# A nanobody against a HicB-like antitoxin domain

The starting design is a 121-residue nanobody set against a helical face and neighbouring strands of its target, a HicB-like antitoxin domain-containing protein from the Patescibacteria group.

Target: MELNLSYSLPVTIFKEGDAFVAYSPALDLSTAGLSEQDAKRMFEEATQLFFEELAEMGTTESVLTDLGWEKEAGVFQPPMVVQQSMMQVRV

Starting design: QVQLVESGGGLVQAGGSLRLSCAASGFISRIIFMWWYRQAPGKEREWVAAISVRRGSTWYADSVKGRFTISRDNAKNTVYLQMNSLKPEDTAVYYCNVQTLGGGKIHENYWGQGTQVTVSA

This is the structural model for those sequences.
């Protein structure tokens, strides 16, 4: 088995109009909901479907490698989150 | 590419019911959620209800909870919105929208043309 049963992944929730959007850079995947709670629940379901599709298509290694995942002792690990912060950017 | 066609709108008296349909065709194998939105004249578009097409989980805006029910007929690739106890404030054009798995961007938007619902006092 090249995947763990579960992962702790970074998720950012932000507002776009009246929707709350959940996004994870570890998967390059986003979902929306009417509340933070809805966005989280939809994201969890979309993540399960994401991995199911990788298994069905036989593309787990290629897709996760492209997303920066690495295989350690035969098991894929997500990119390590070192820091999350708000940065001031001048335009 | 996905094509969406809404139908079932019309004029109904307050307290009445309508059933909207959203039929999907084309590239439908990766659809994971289908949403209903509505837009009343002079107002912003608002989310009404959503369904996970594979698992059947549902979500509703507070303003419609208990009155509207979203459902799917997998054999017809069609999503329905049963609208009961309709009120004049439900008057709007109703749109369906889909999200597909992958791609990154959530509002990669396949929208239908909309169907008008008018609720008279």

Numbering runs sequentially along each chain, without an antibody scheme. The binder's CDR1 and CDR2 lie along the target's helix from M42 to E53, framework W47 covers the target's G33 and L34, and CDR3 reaches the target's strand at S30. All structures, and all gains or losses in binding, are computed rather than measured.

Each step alters the best design so far. Substituted residues are the binder's, and their partners are the target's.

## The helical face and the strand beside it

Is a binder with F33->Q, S52->P, S57->T and G104->D weaker or stronger? F33 rests on the target's M42 and E45, both serines hydrogen-bond to E45, and G104 grazes D28 and S30.

Weaker, by prediction, with no reliable placement on the target. Proline cannot replace serine's hydrogen bond, but any of the four substitutions could be responsible.

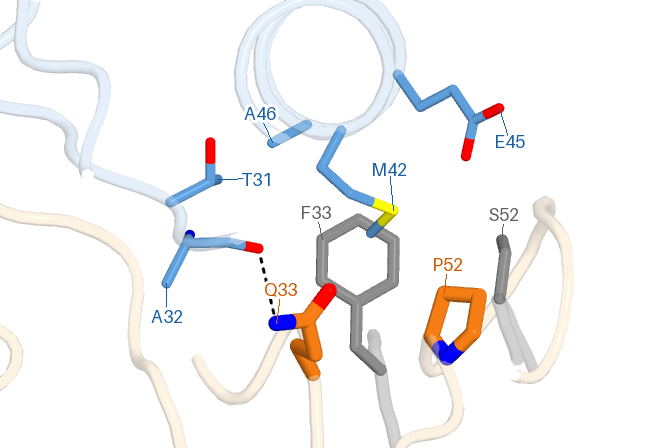
F33->Q and S52->P near the target's M42 and E45, with old side chains gray, new ones orange and target residues blue. Throughout, dashed lines are the polar contacts of just the one model drawn; a bond that most other predictions lack is treated as absent in the text.

Would skipping W59->Q, G102->D, K105->G and H107->Q mean missing a better binder? W59 leans on the target's M42, G102 has no lasting partner, K105 brushes S30 and H107 brushes E16.

Yes, predicted binding improves, and all four carry forward. The pose shifts. Q59 meets D38 and M42 and hydrogen-bonds to the L34 backbone, while Q107 lies against L29 and bonds to the S30 backbone. D102 and G105 make only light contact. Glutamine amides plausibly suit this exposed backbone, though no substitution can be credited alone.

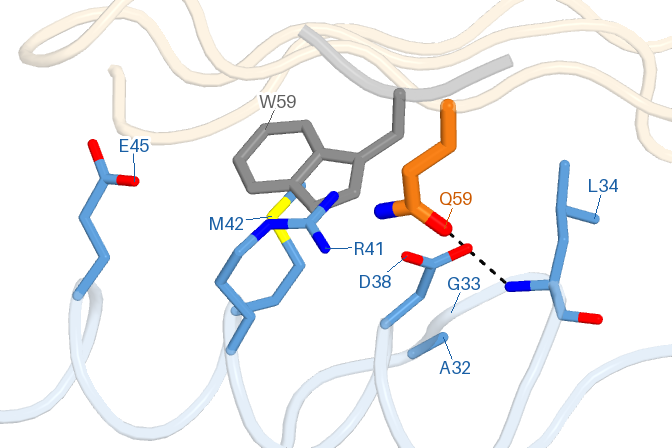
W59->Q beside the target's L34, D38 and M42.

Is pairing S52->P with G103->M harmful or helpful? S52 touches the target's M42 and hydrogen-bonds to E45, while G103 bonds to T59 through its backbone.

Very harmful in the model, which finds no dependable pose. Proline removes a hydroxyl and methionine may crowd a close backbone approach, but their effects are not separated.

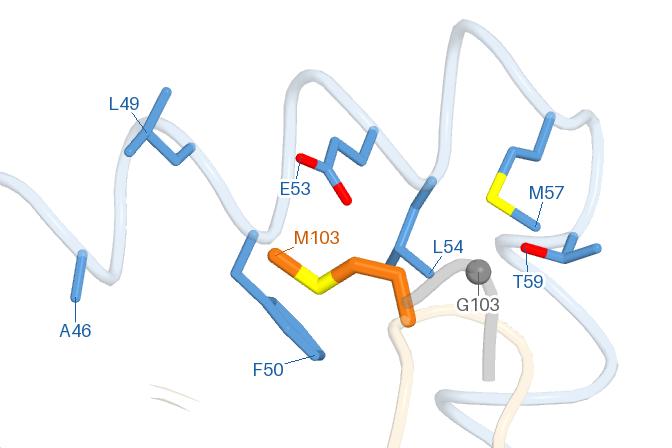
G103->M near the target's F50, L54 and T59.

Does the Q107->L variant lose affinity? Q107 lies against the target's L29 and hydrogen-bonds to the S30 backbone.

Yes, predicted affinity falls sharply, and the pose becomes uncertain. Leucine is similar in size but has no polar tip, so the bond to the strand probably matters.

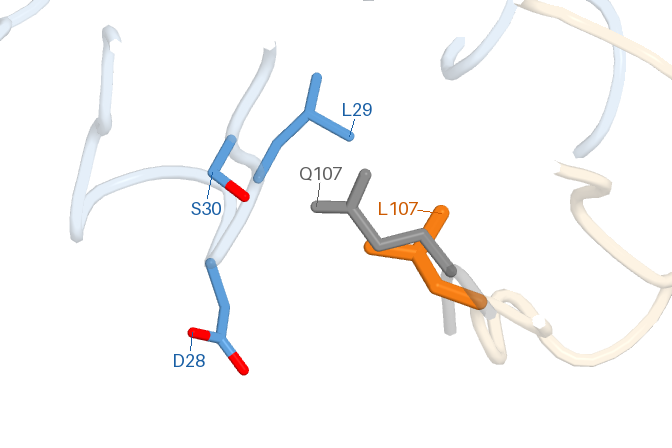
Q107->L laid onto the earlier design's pose, beside the target's D28, L29 and S30.

## The CDR1 and CDR3 surfaces and their neighbours

With I28->T and G104->Y, does the binder hold on as well as before? I28 has no lasting partner, and G104 only skims the target's V63.

Yes, it is predicted to hold far better, and both substitutions stay. Y104 rests against T59, and the binder's R30 gains packing with the target's E53. T28 still has no regular contact, making the ring the likelier, though unproven, contributor.

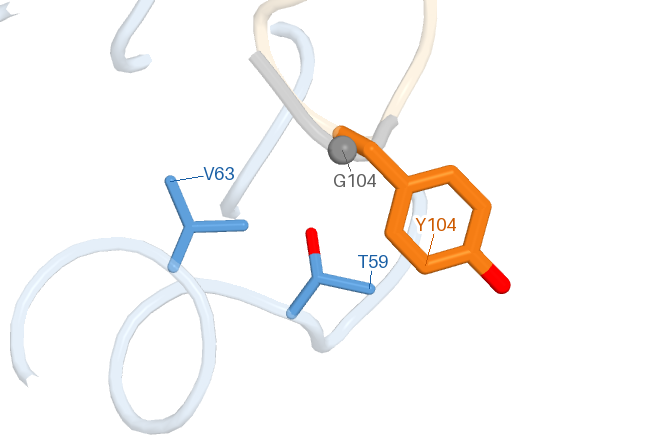
G104->Y beside the target's T59 and V63.

Do R30->L and S52->R weaken binding? R30 lies against the target's L49 and E53 and forms salt bridges with E52 and E53. S52 meets M42 and bonds to E45.

Yes, severely in the prediction, leaving no trustworthy pose. Leucine gives up charge pairing and arginine may not fit serine's space. Either could explain the loss.

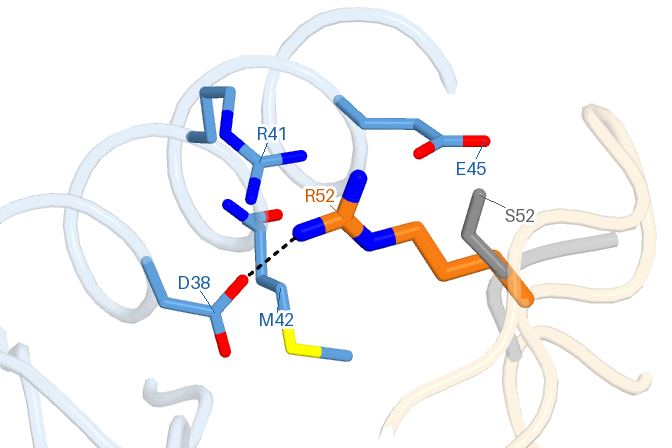
S52->R near the target's R41, M42 and E45.

Is the binder weaker or stronger with Y104->N, which replaces the ring resting on the target's T59?

Weaker, as modelled. N104 loses that contact and only brushes V63. This isolates position 104 and suggests that tyrosine's broad surface is useful here.

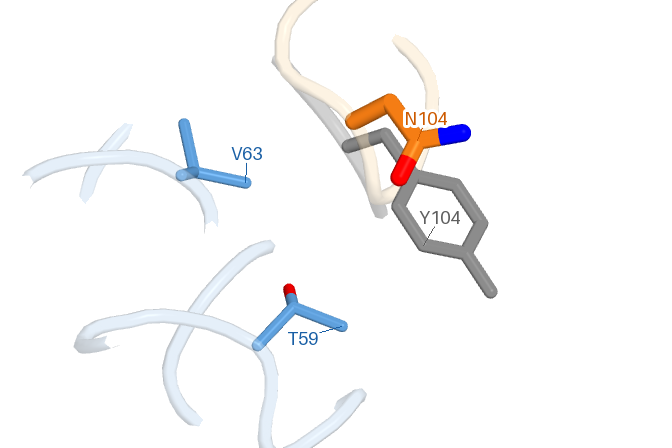
Y104->N beside the target's T59 and V63.

Would passing over I32->S mean missing a better binder? I32 sits against the target's L49.

No, computed binding declines. S32 hardly reaches L49, and the binder's R30 loses its L49 contact and E52 salt bridge. Although the binder's S57 gains a bond to E45, the hydrophobic patch seems to need more than serine offers.

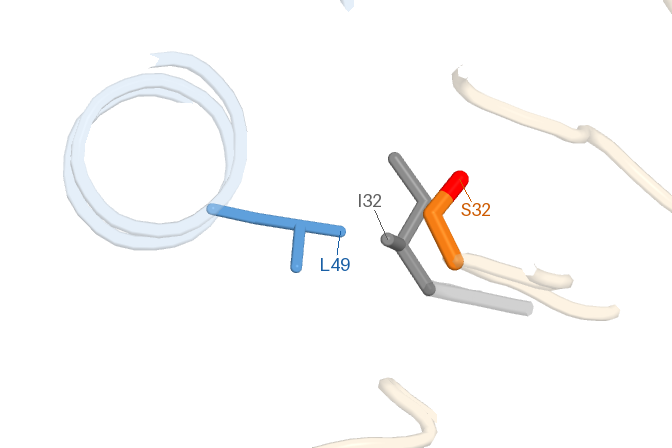
I32->S beside the target's L49.

## Around the target's E45

Is combining R55->K, Q59->W, Q99->D and L101->I harmful or helpful? R55 contacts the target's E45, partly through a backbone hydrogen bond. Q59 bonds to the L34 backbone and touches D38, Q99 grazes S30, and L101 covers L49 and F50.

Strongly harmful, by prediction. K55 keeps only its packing with E45, W59 spreads over D38, R41 and M42 without the L34 bond, D99 has no lasting partner, and I101 trades L49 for L29. The lost hydrogen bonds may outweigh the new packing, but the cause is not isolated.

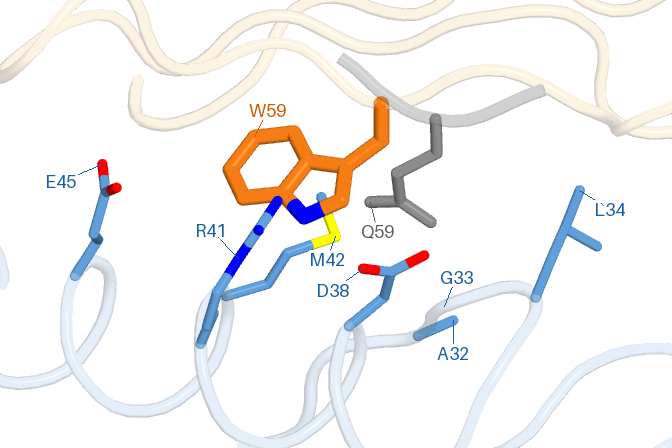
Q59->W among the target's L34, D38, R41 and M42.

Does the S52->N variant lose affinity? The serine touches the target's M42 and hydrogen-bonds to E45.

Yes, the expected loss is large. N52 only skims E45 and L49, and neighbouring contacts rearrange, including loss of the backbone bond between the binder's R54 and E45. Since proline and arginine also appear only in poorer variants, this spot probably needs serine's compact hydroxyl.

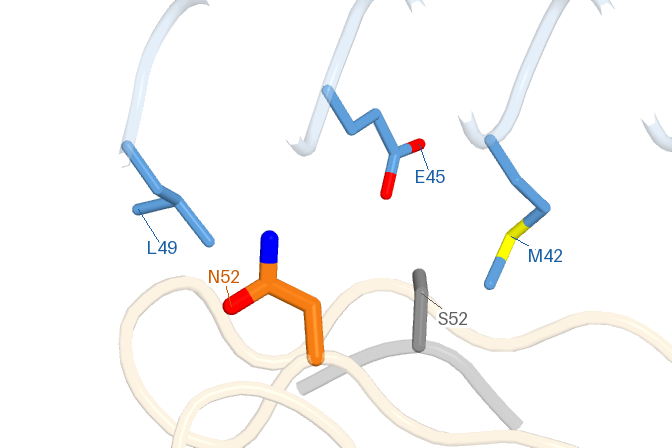
S52->N near the target's M42, E45 and L49.

Does the S57->N variant hold on as well as before? S57 now only brushes the target's R41 and M42.

Yes, and better in the model, so N57 is kept. It lightly touches R41 and E45, which does little to explain the gain.

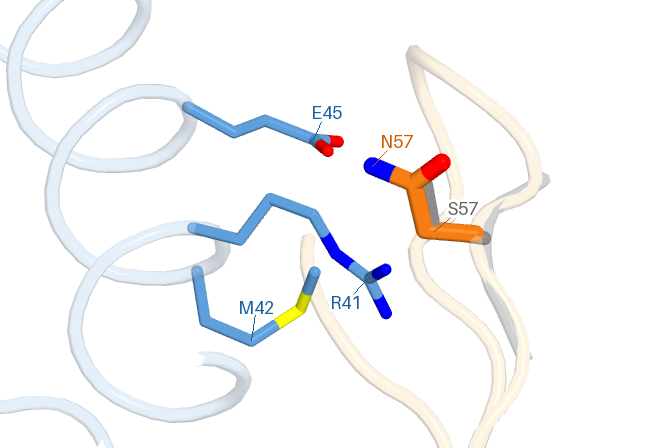
S57->N near the target's R41, M42 and E45.

## The hydrophobic patch at L49 and F50

Do I32->L and I106->L weaken binding? I32 rests on the target's L49, while I106 has no regular partner.

Yes, according to the prediction. L32 still meets L49 and L106 stays out of contact, but the binder's R54 loses packing with E45. Altered side-chain shape may nudge the loops.

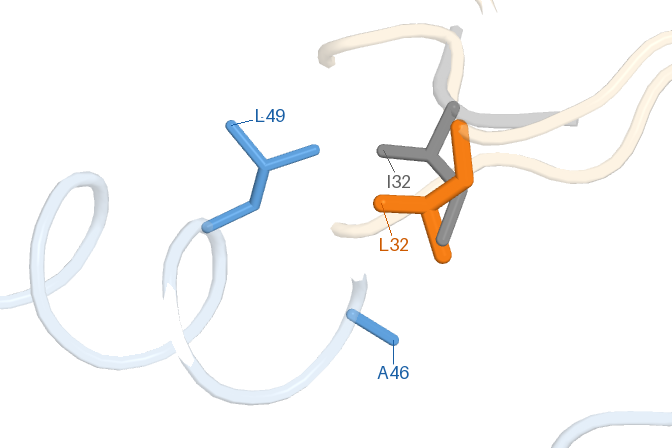
I32->L beside the target's A46 and L49.

Is the binder weaker or stronger with G105->R? The glycine just grazes the target's F50 and L54.

Much weaker, as computed, even though R105 lies against F50, V63 and L67 and forms a salt bridge with D66. These contacts do not explain the loss. The loop may need glycine's flexibility or small size, consistent with the earlier gain when lysine was replaced here alongside other changes.

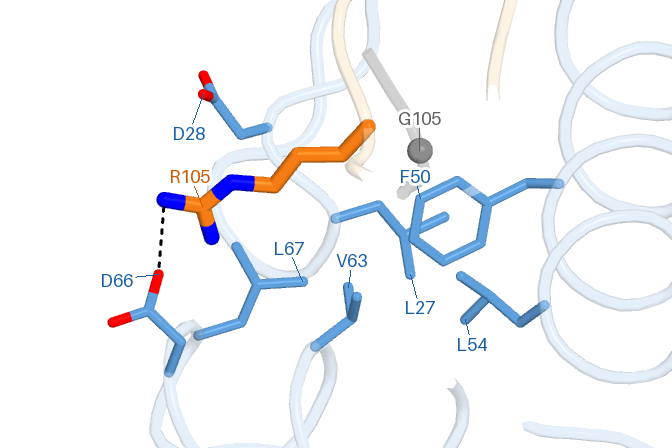
G105->R among the target's F50, V63, D66 and L67.

Would leaving out I32->L on its own mean missing a better binder? Again, the isoleucine touches the target's L49.

No, predicted binding drops, so the earlier loss need not involve position 106. Leucine keeps the L49 contact. With serine also poorer, isoleucine's branched shape appears to matter as well as its hydrophobicity.

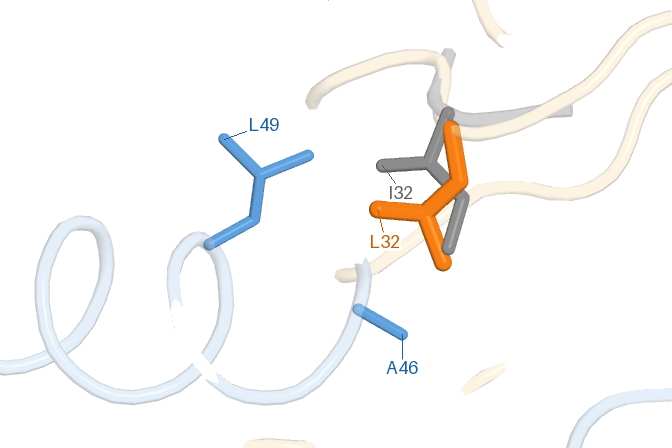
I32->L alone, near the target's A46 and L49.

## CDR2 along the helix

Is combining F33->S, V53->M, R55->I and T58->F harmful or helpful? F33 covers the target's M42, V53 skims E45, R55 contacts E45 and hydrogen-bonds to Q48, and T58 bonds through its backbone to R41.

Very harmful in the model. M53 still skims E45, and I55 and F58 retain their backbone bonds. However, S33 scarcely reaches M42 and the Q48 bond disappears, either of which could contribute.

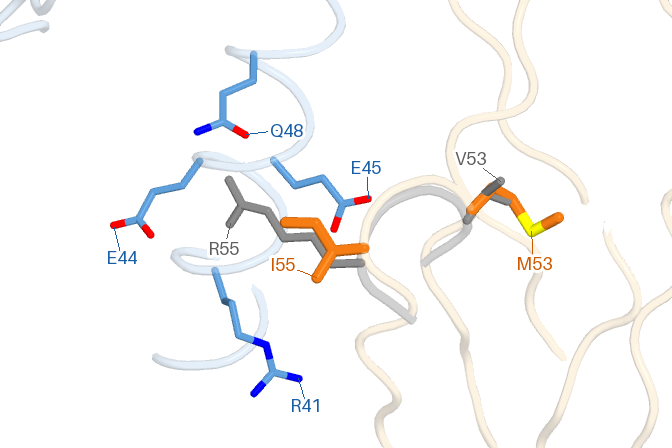
R55->I and V53->M near the target's E44, E45 and Q48.

Does a variant with T28->I, R55->G, Q99->Y and D102->S lose affinity? T28 has no lasting partner, R55 engages the target's E45 and Q48, Q99 brushes S30, and D102 brushes E53.

Yes, predicted affinity falls steeply. I28 and S102 leave their contacts much the same, and Y99 gains a bond to the S30 backbone, but G55 loses hold of the helix. That is a plausible cause, though the substitutions are not separated.

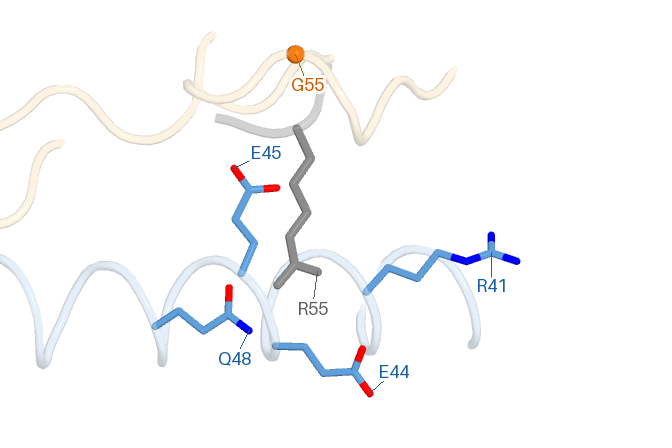
R55->G near the target's E44, E45 and Q48.

## What this target wants

The best design carries I28->T, S57->N, W59->Q, G102->D, G104->Y, K105->G and H107->Q. It is predicted to bind far better than the start, with a confidently modelled interface.

Final design: QVQLVESGGGLVQAGGSLRLSCAASGFTSRIIFMWWYRQAPGKEREWVAAISVRRGNTQYADSVKGRFTISRDNAKNTVYLQMNSLKPEDTAVYYCNVQTLDGYGIQENYWGQGTQVTVSA

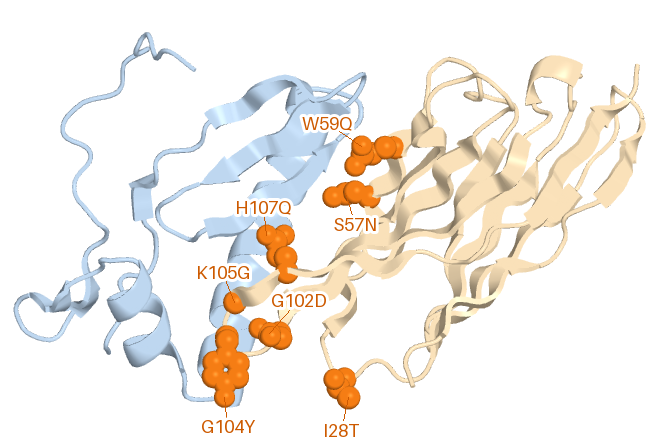
The final complex, with the target pale blue, the binder pale orange and side chains that differ from the start as orange spheres.

Along the helix, the predictions favor a small hydroxyl at binder position 52 for the target's E45, and isoleucine at 32 for L49. Asparagine is favored at 57, for unclear reasons. Grouped substitutions give more tentative support to the binder's R30 facing the acidic E52, E53 and E56, R55 at E45 and Q48, F33 over M42, and L101 over L49 and F50.

Elsewhere, they favor glutamine at binder position 107 for the target's S30 backbone and, less certainly, at 59 for the L34 backbone. CDR3 does best with tyrosine at 104 against the target's T59 and V63, flanked by glycines.

They argue against replacing the binder's S52 or I32, removing the amide at 107, shrinking Y104 or putting arginine at 105, even when a substitution adds contacts.